# Editing a minibinder against a kinesin light chain

The target is a kinesin light chain sequence from Cryptomonas curvata, possibly a single domain of the protein. Its binding site is mostly helical, with nonpolar patches interspersed among asparagines, glutamines and positively charged side chains.

Target sequence: MNIGNVLQAQGDYENALVHFQKALEINLQCLSPHHASVATTEMNIGNVLSAQGDYQNALVHLQRALEINIQCLGTSHASVASTKNNIGQVLRKQGRLSEAMEMYQQAEDVWKRSLGESHPCFALALGNIAKIHLLQGRLVEARKLLGRAKSIFERAVGQEHEYTKWTSAKLATVAI

The binder is a 72-residue minibinder with three helices. Its second helix makes most of the starting contacts, while the first and third touch opposite ends of the site.

Starting design: MPTEEEEERLYRELLAEARREAEELPPEFAQIPLQAVEDLFEDGVPVREIREAIRELLEAARRRAEEERRAQ

Each variant is made from the running best, initially the starting design, and compared with it. All structures and effects come from computer prediction, not measurement.

## R12L

If the binder's first helix carries R12L, is it predicted to hold the target more firmly? Yes, more firmly.

The binder's Arg12 lies against the target's Tyr13 and Ala51, whereas Leu12 touches Ala51. Elsewhere, binder Glu38 loses a hydrogen bond to target Gln89. Since the contacts do not grow, the benefit may come from chemistry: leucine can cover a nonpolar patch without bringing a charge that prefers water. R12L is carried forward.

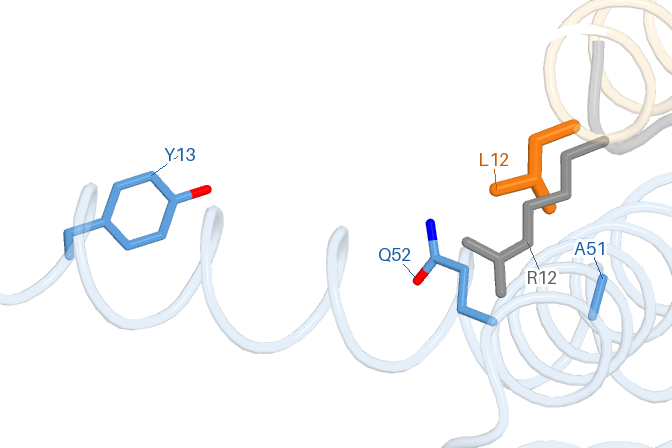
R12L near target Tyr13, Ala51 and Gln52, with the old side chain gray, the new one orange and the target's residues blue. Only one of the repeated predictions is pictured each time, with dashes for its possible hydrogen bonds; the text goes by what most predictions agree on, which may be fewer bonds.

## Q35D

With Q35D in the second helix, is predicted binding stronger or weaker? Much weaker.

The binder's Gln35 hydrogen-bonds to the target's Asn85, Asn128 and Tyr163. Asp35 keeps the Asn85 bond and forms one to Gln89, but loses those to Asn128 and Tyr163. Glutamine's amide can both donate and accept hydrogen bonds, while the shorter, charged aspartate side chain only accepts them. That probably makes aspartate a poor bridge between these partners, and Gln35 stays.

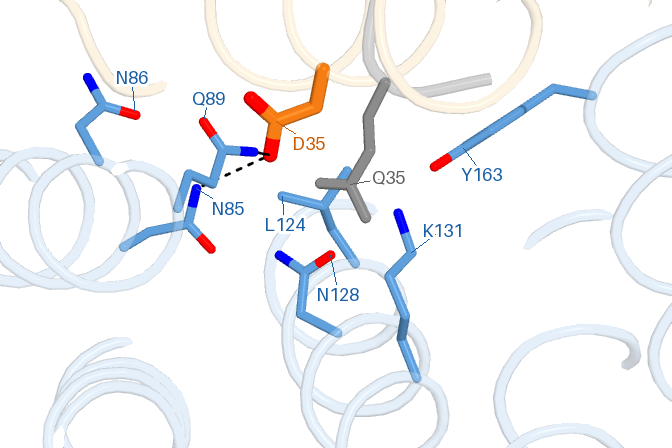
Q35D among target Asn85, Gln89, Leu124, Asn128 and Tyr163.

## R19Q

Would you expect R19Q, in the first helix, to loosen the binder's hold? No, the model has it tightening.

The binder's Arg19 simply rests against target Asn47. Gln19 hydrogen-bonds to that residue and to the backbone of target Asn44, and it fits against target Phe20 and Asn44. A neutral amide of this length appears to reach polar groups that arginine leaves unused. Binder Arg20 also meets target Phe20, and binder Glu38 gains a salt bridge to target Arg92. R19Q joins the running best.

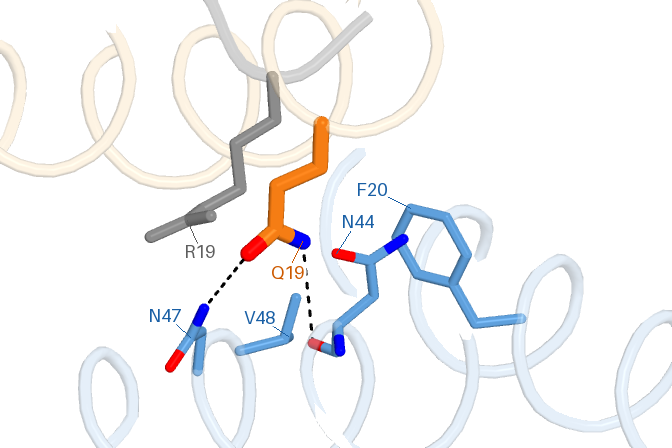
R19Q beside target Phe20, Asn44, Asn47 and Val48.

## E28R and Q35M

Suppose the second helix acquires E28R and Q35M: which way does predicted binding move? Sharply downward.

In the running best, binder Glu28 touches target Ala78, and binder Gln35 hydrogen-bonds to target Asn85 and Asn128. The variant cannot be placed reliably on the target, so its contacts are unknown. Methionine lacks the amide that makes those bonds, which would fit the Q35D result, but the reversed charge at position 28 could also be responsible. Neither edit is kept.

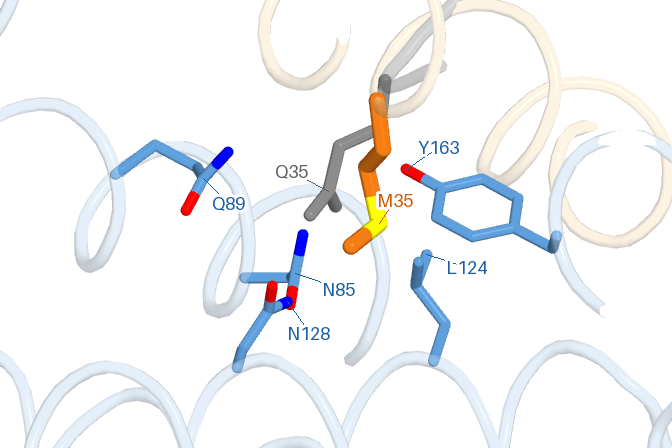
Q35M, with the variant laid onto the earlier design's pose, near target Asn85, Gln89, Leu124, Asn128 and Tyr163.

## R9E

After R9E in the first helix, how does the binder compare with the running best? It is predicted to bind comparably.

The binder's Arg9 touches target Gln10, while Glu9 touches target Ala9 and Tyr13. Binder Gln19 also loses contact with target Phe20. Neither side chain at position 9 forms a salt bridge with the target, which may explain why reversing the charge matters so little. Arg9 remains.

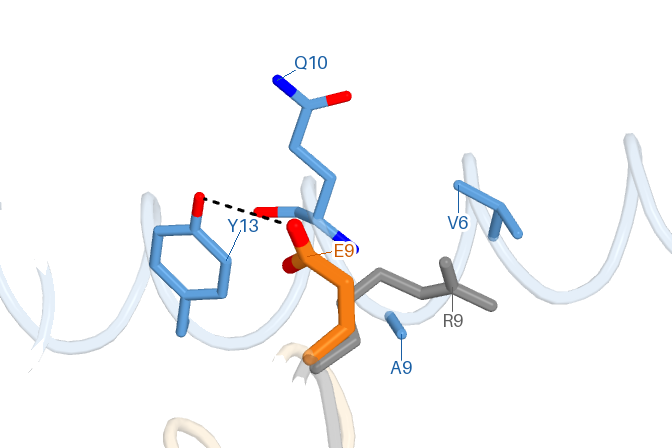
R9E near target Val6, Ala9, Gln10 and Tyr13.

## D39S

Would D39S, in the second helix, give a firmer hold in the model? No, a far less firm one.

The binder's Asp39 forms a salt bridge with target Lys131, hydrogen-bonds to target Tyr163, and lies against Tyr163 and Trp166. Ser39 retains only the Trp166 contact. Serine is polar, but it is short and uncharged, so it seems unable to stand in for a carboxylate that serves both the lysine and the tyrosine. Asp39 stays.

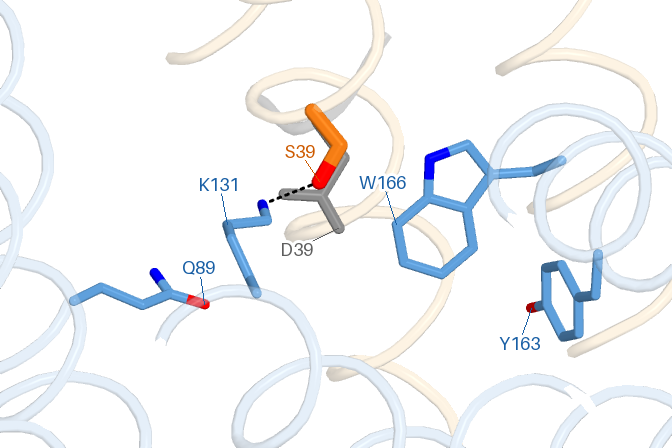
D39S near target Gln89, Lys131, Tyr163 and Trp166.

## Q19N and R20K

Do Q19N and R20K together, in the first helix, make computed binding stronger or weaker? Weaker, by a wide margin.

Binder Asn19 still touches target Asn44, but lacks glutamine's hydrogen bonds to the Asn44 backbone and Asn47, along with its Phe20 contact. Binder Arg20 lies against target His19 and Phe20, whereas Lys20 finds no lasting partner. Both edits preserve chemical character while shortening the side chain, so lost reach is a plausible cause. Their effects cannot be separated, and both are dropped.

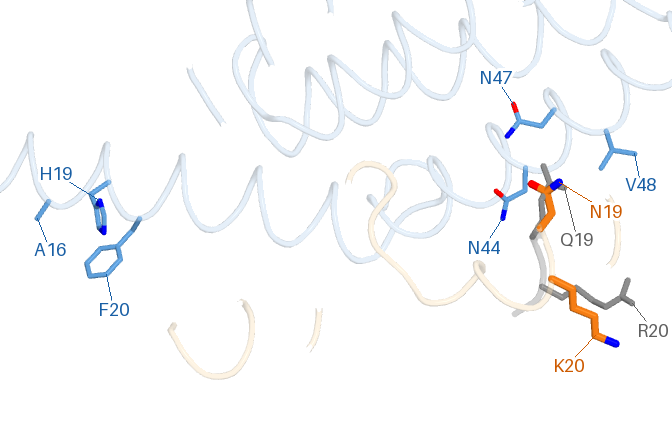
Q19N and R20K near target His19, Phe20, Asn44 and Asn47.

## A16V and E28H

Should A16V in the first helix, with E28H in the second, loosen the predicted hold? No, the pair tightens it.

The binder's Ala16 only grazes the target's Ala16 and Phe20, while the larger Val16 settles against target Ala16. At binder position 28, glutamate's contact with target Ala78 gives way to histidine's with target Leu115. Binder Leu15 also gains target Val48, and binder Leu40 gains target Glu162.

Some contacts disappear, including binder Gln19's hydrogen bond to target Asn47 and binder Arg20's contact with target Phe20. Better coverage of nonpolar surface may outweigh these losses, though neither edit can be credited alone. Both are carried forward.

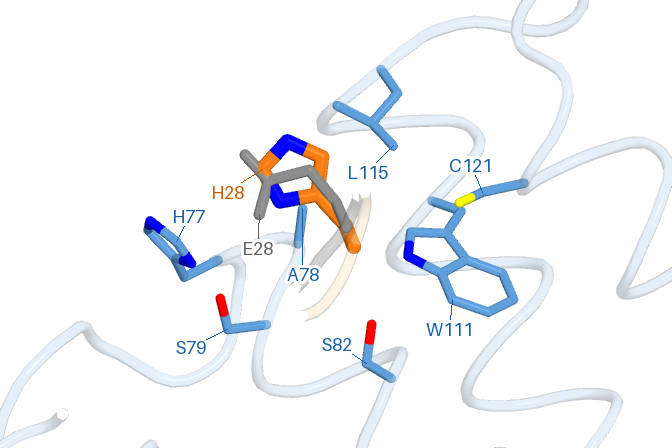
E28H near target Ala78, Ser82, Trp111, Leu115 and Cys121.

## R20A and I32V

If the running best takes on R20A in the first helix and I32V in the second, where does modelled binding go? Essentially nowhere; it stays about level.

Binder Arg20 now has no consistent target contact, and neither does Ala20. Binder Ile32 sits among target Pro120, Cys121, Leu124 and Tyr163. Val32 keeps this setting, apart from trading Cys121 for Phe153. Backbone hydrogen bonds from binder Gln35 and Ala36 to target Tyr163 vanish, while binder Gln19 regains its bond to target Asn47. The pocket seems to accept either branched nonpolar side chain, but the running best is unchanged.

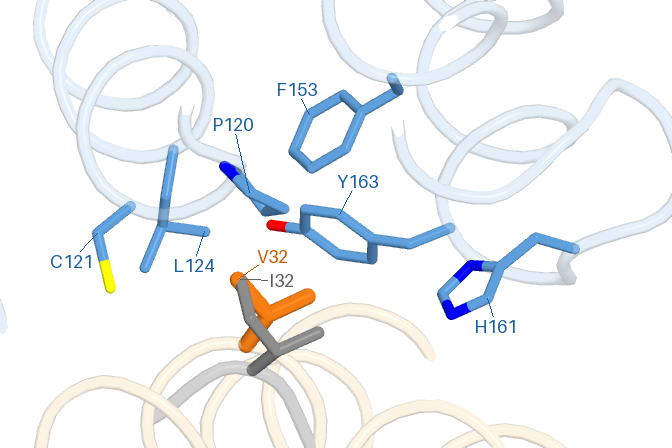
I32V among target Pro120, Cys121, Leu124, Phe153 and Tyr163.

## F29Y

How does a variant with F29Y in the second helix measure up to the running best? Its computed binding is about the same.

Neither phenylalanine nor tyrosine at binder position 29 stays in contact with the target. The added hydroxyl apparently has no target partner to bond with or obstruct. Phe29 is retained.

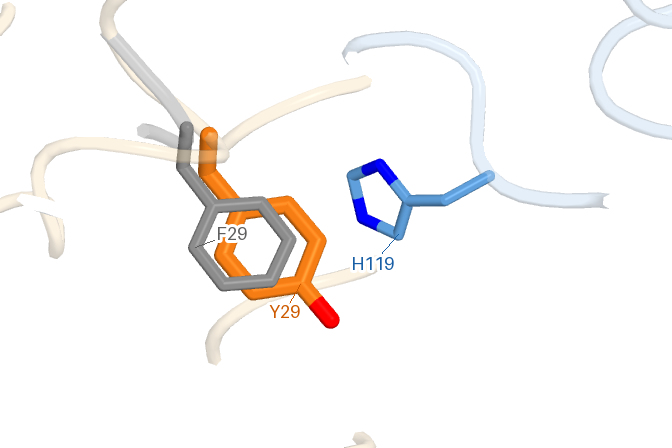
F29Y with target His119.

## D39A

With D39A in the second helix, is the binder expected to grip more firmly? No, less firmly.

Like serine, binder Ala39 touches target Trp166 but gives up aspartate's salt bridge to Lys131 and hydrogen bond to Tyr163. The backbone bonds from binder Gln35 and Ala36 to Tyr163 also go. Binder Glu42 picks up target Lys131, without restoring predicted binding.

Both replacements point to the value of the carboxylate. Alanine may cost less than serine because it favors a helix, although the contacts do not settle this. Asp39 stays.

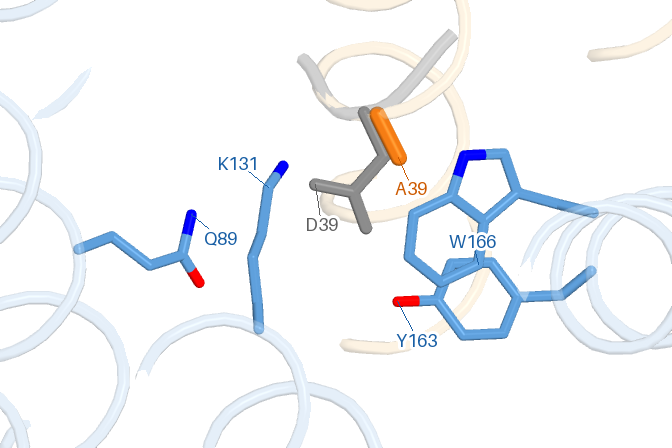
D39A near target Gln89, Lys131, Tyr163 and Trp166.

## L12N

Which word fits the predicted binding with L12N in the first helix, stronger or weaker? Weaker, and greatly so.

Binder Leu12 now nestles against target Tyr13, Ala51 and Gln52. Asn12 hydrogen-bonds to Tyr13 but leaves the other two. Its neighbors shift too: binder Tyr11 loses target Ala51, Leu15 loses target Val48, and Gln19 loses its bond to the target's Asn44 backbone. Binder Glu23 gains a hydrogen bond to target His19.

The new bonds apparently cannot pay for the lost packing. Leucine outperforms both arginine and asparagine here, suggesting a preference for nonpolar side chains, and it remains.

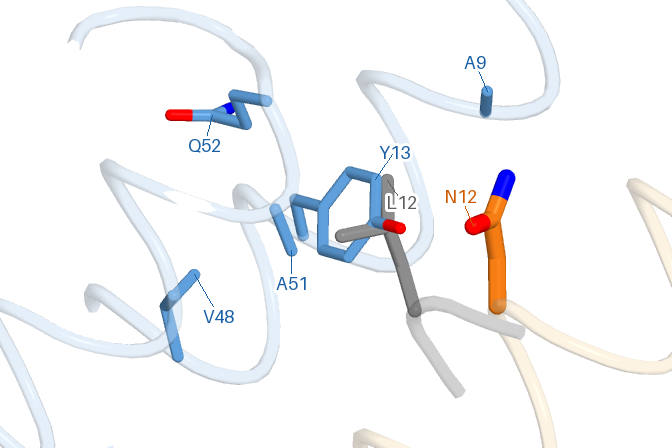
L12N near target Tyr13, Val48, Ala51 and Gln52.

## R9K and Q19M

Would you expect R9K and Q19M, both in the first helix, to loosen the hold? Yes, the predicted hold loosens considerably.

Binder Arg9 has no stable target contact at this stage, and Lys9 only brushes target Ala9 and Gln10. Binder Met19 spreads across target Phe20, Asn44, Asn47 and Val48, but cannot make glutamine's bond to the Asn44 backbone. Binder Tyr11, Leu12 and Leu15 lose target Ala51, Gln52 and Val48, respectively.

Because position 9 tolerates glutamate, Q19M is the likelier cause, though this variant does not isolate it. Neither edit is adopted.

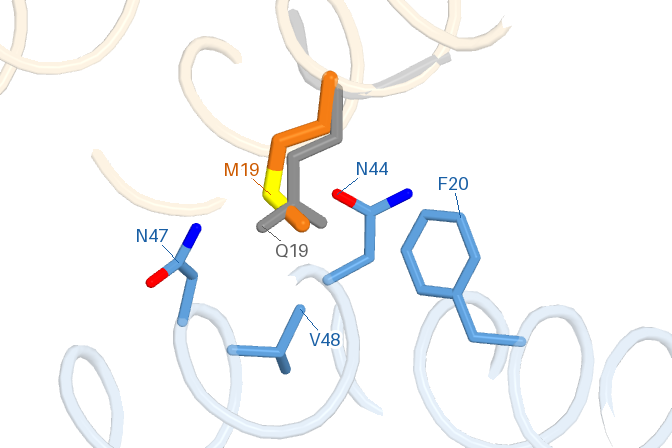
Q19M beside target Phe20, Asn44, Asn47 and Val48.

## E38S

Imagine E38S in the second helix: does computed binding rise or fall? Neither; it stays roughly flat.

Binder Glu38 forms salt bridges with target Arg92 and Lys93, whereas Ser38 scarcely reaches Lys93. Binder Glu42 gains a salt bridge to target Lys131, which may compensate. Salt bridges can also be worth little when water competes for both partners. Whatever the reason, this acid appears easier to spare than Asp39. The running best keeps Glu38.

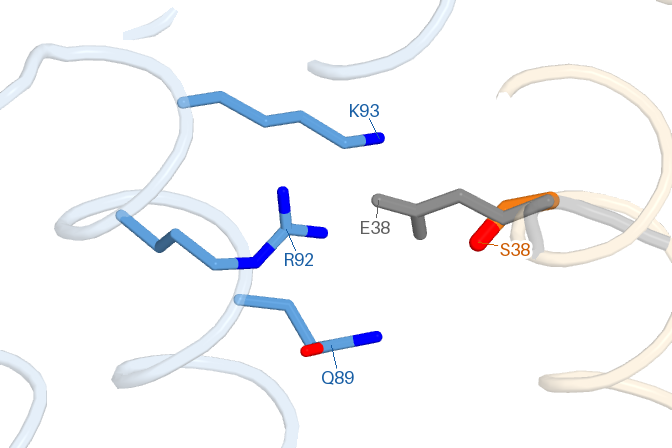
E38S near target Gln89, Arg92 and Lys93.

## Q19Y

Following Q19Y in the first helix, how does the binder compare with the running best? It is predicted to bind worse.

Binder Tyr19 lies against target Asn44 and Asn47 and hydrogen-bonds to Asn47. It lacks glutamine's Phe20 contact and bond to the Asn44 backbone, while binder Tyr11 and Leu15 lose target Ala51 and Val48. The ring may disturb the seating of the helix, and a bond to Asn47 seems an inadequate substitute. Gln19 stays.

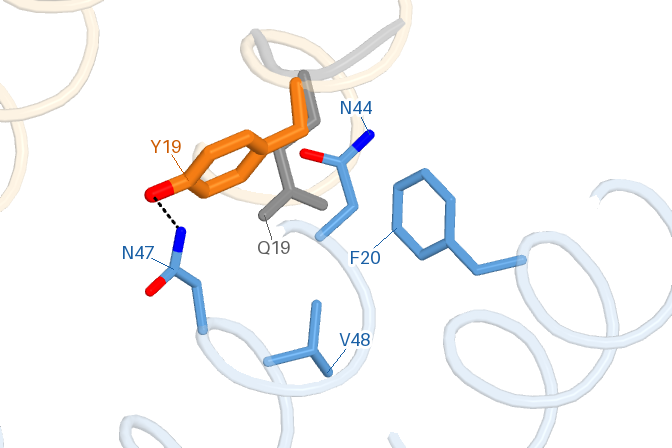
Q19Y beside target Phe20, Asn44, Asn47 and Val48.

## Q19F and H28L

Would Q19F in the first helix and H28L in the second give a firmer predicted hold? No, a much looser one.

Binder Phe19 touches target Phe20, Asn47 and Val48, but has no side-chain hydrogen bond to offer the Asn44 backbone. Binder Leu28 keeps histidine's contact with target Leu115 and adds Ala78 and Cys121. Meanwhile, binder Tyr11 and Leu12 lose target Ala51, and Leu12 also loses Gln52.

This resembles the other replacements of Gln19, but leucine's own effect remains unknown. Both edits are discarded.

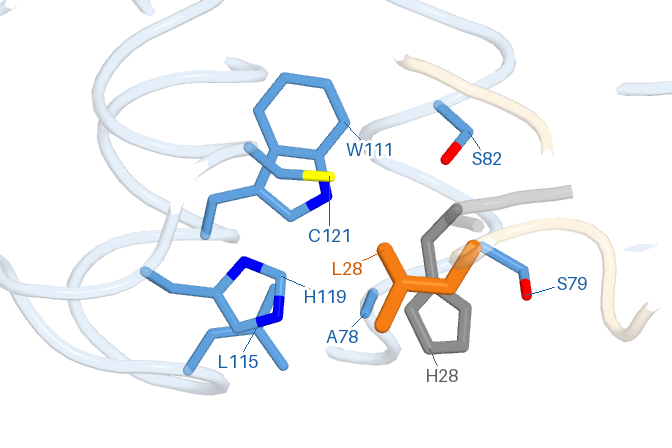
H28L near target Ala78, Trp111, Leu115 and Cys121.

## The overall best design

The best design carries R12L, A16V, R19Q and E28H. It is predicted to bind far better than the starting design, and its interface is modelled with confidence.

Final design: MPTEEEEERLYLELLVEAQREAEELPPHFAQIPLQAVEDLFEDGVPVREIREAIRELLEAARRRAEEERRAQ

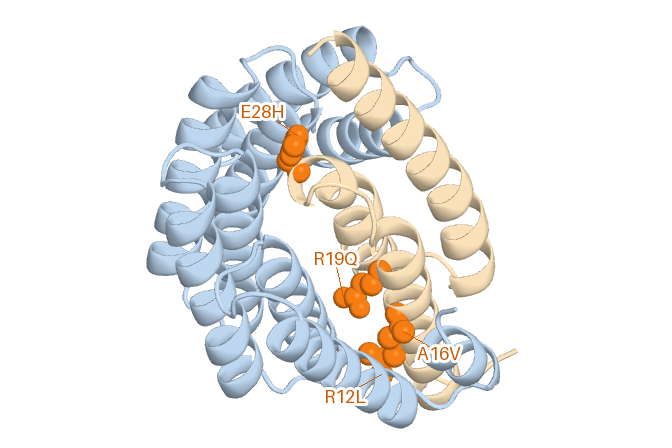
The whole final complex, with the target pale blue, the binder pale orange and the side chains that differ from the start as orange spheres.

## What this target wants from a binder

On the binder's first helix, the predictions favor a nonpolar Leu12 against target Tyr13, Ala51 and Gln52, with binder Tyr11 and Leu15 packing alongside. They favor glutamine at position 19, whose amide reaches the target's Asn44 backbone. Val16 and His28, against target Ala16 and Leu115, are supported as a pair.

On the second helix, they favor Gln35 bridging target Asn85 and Asn128, and Asp39 joining target Lys131 and Tyr163. Isoleucine, and apparently valine, suits position 32 beside target Pro120, Leu124 and Tyr163. Binder Gln31, Asp43 and the third helix also contact the target, but are untested. Positions 9, 29 and 38 tolerate the single edits tried, and position 20 seems dispensable in the final design.

The predictions argue against a charged or polar side chain at position 12, aspartate at 35, and removal of the acid at 39. Every variant that replaces Gln19 also fares worse, although only tyrosine is tried alone. Extra contact at one residue is a poor guide when it comes with a lost, well-placed hydrogen bond or unseats the neighbors.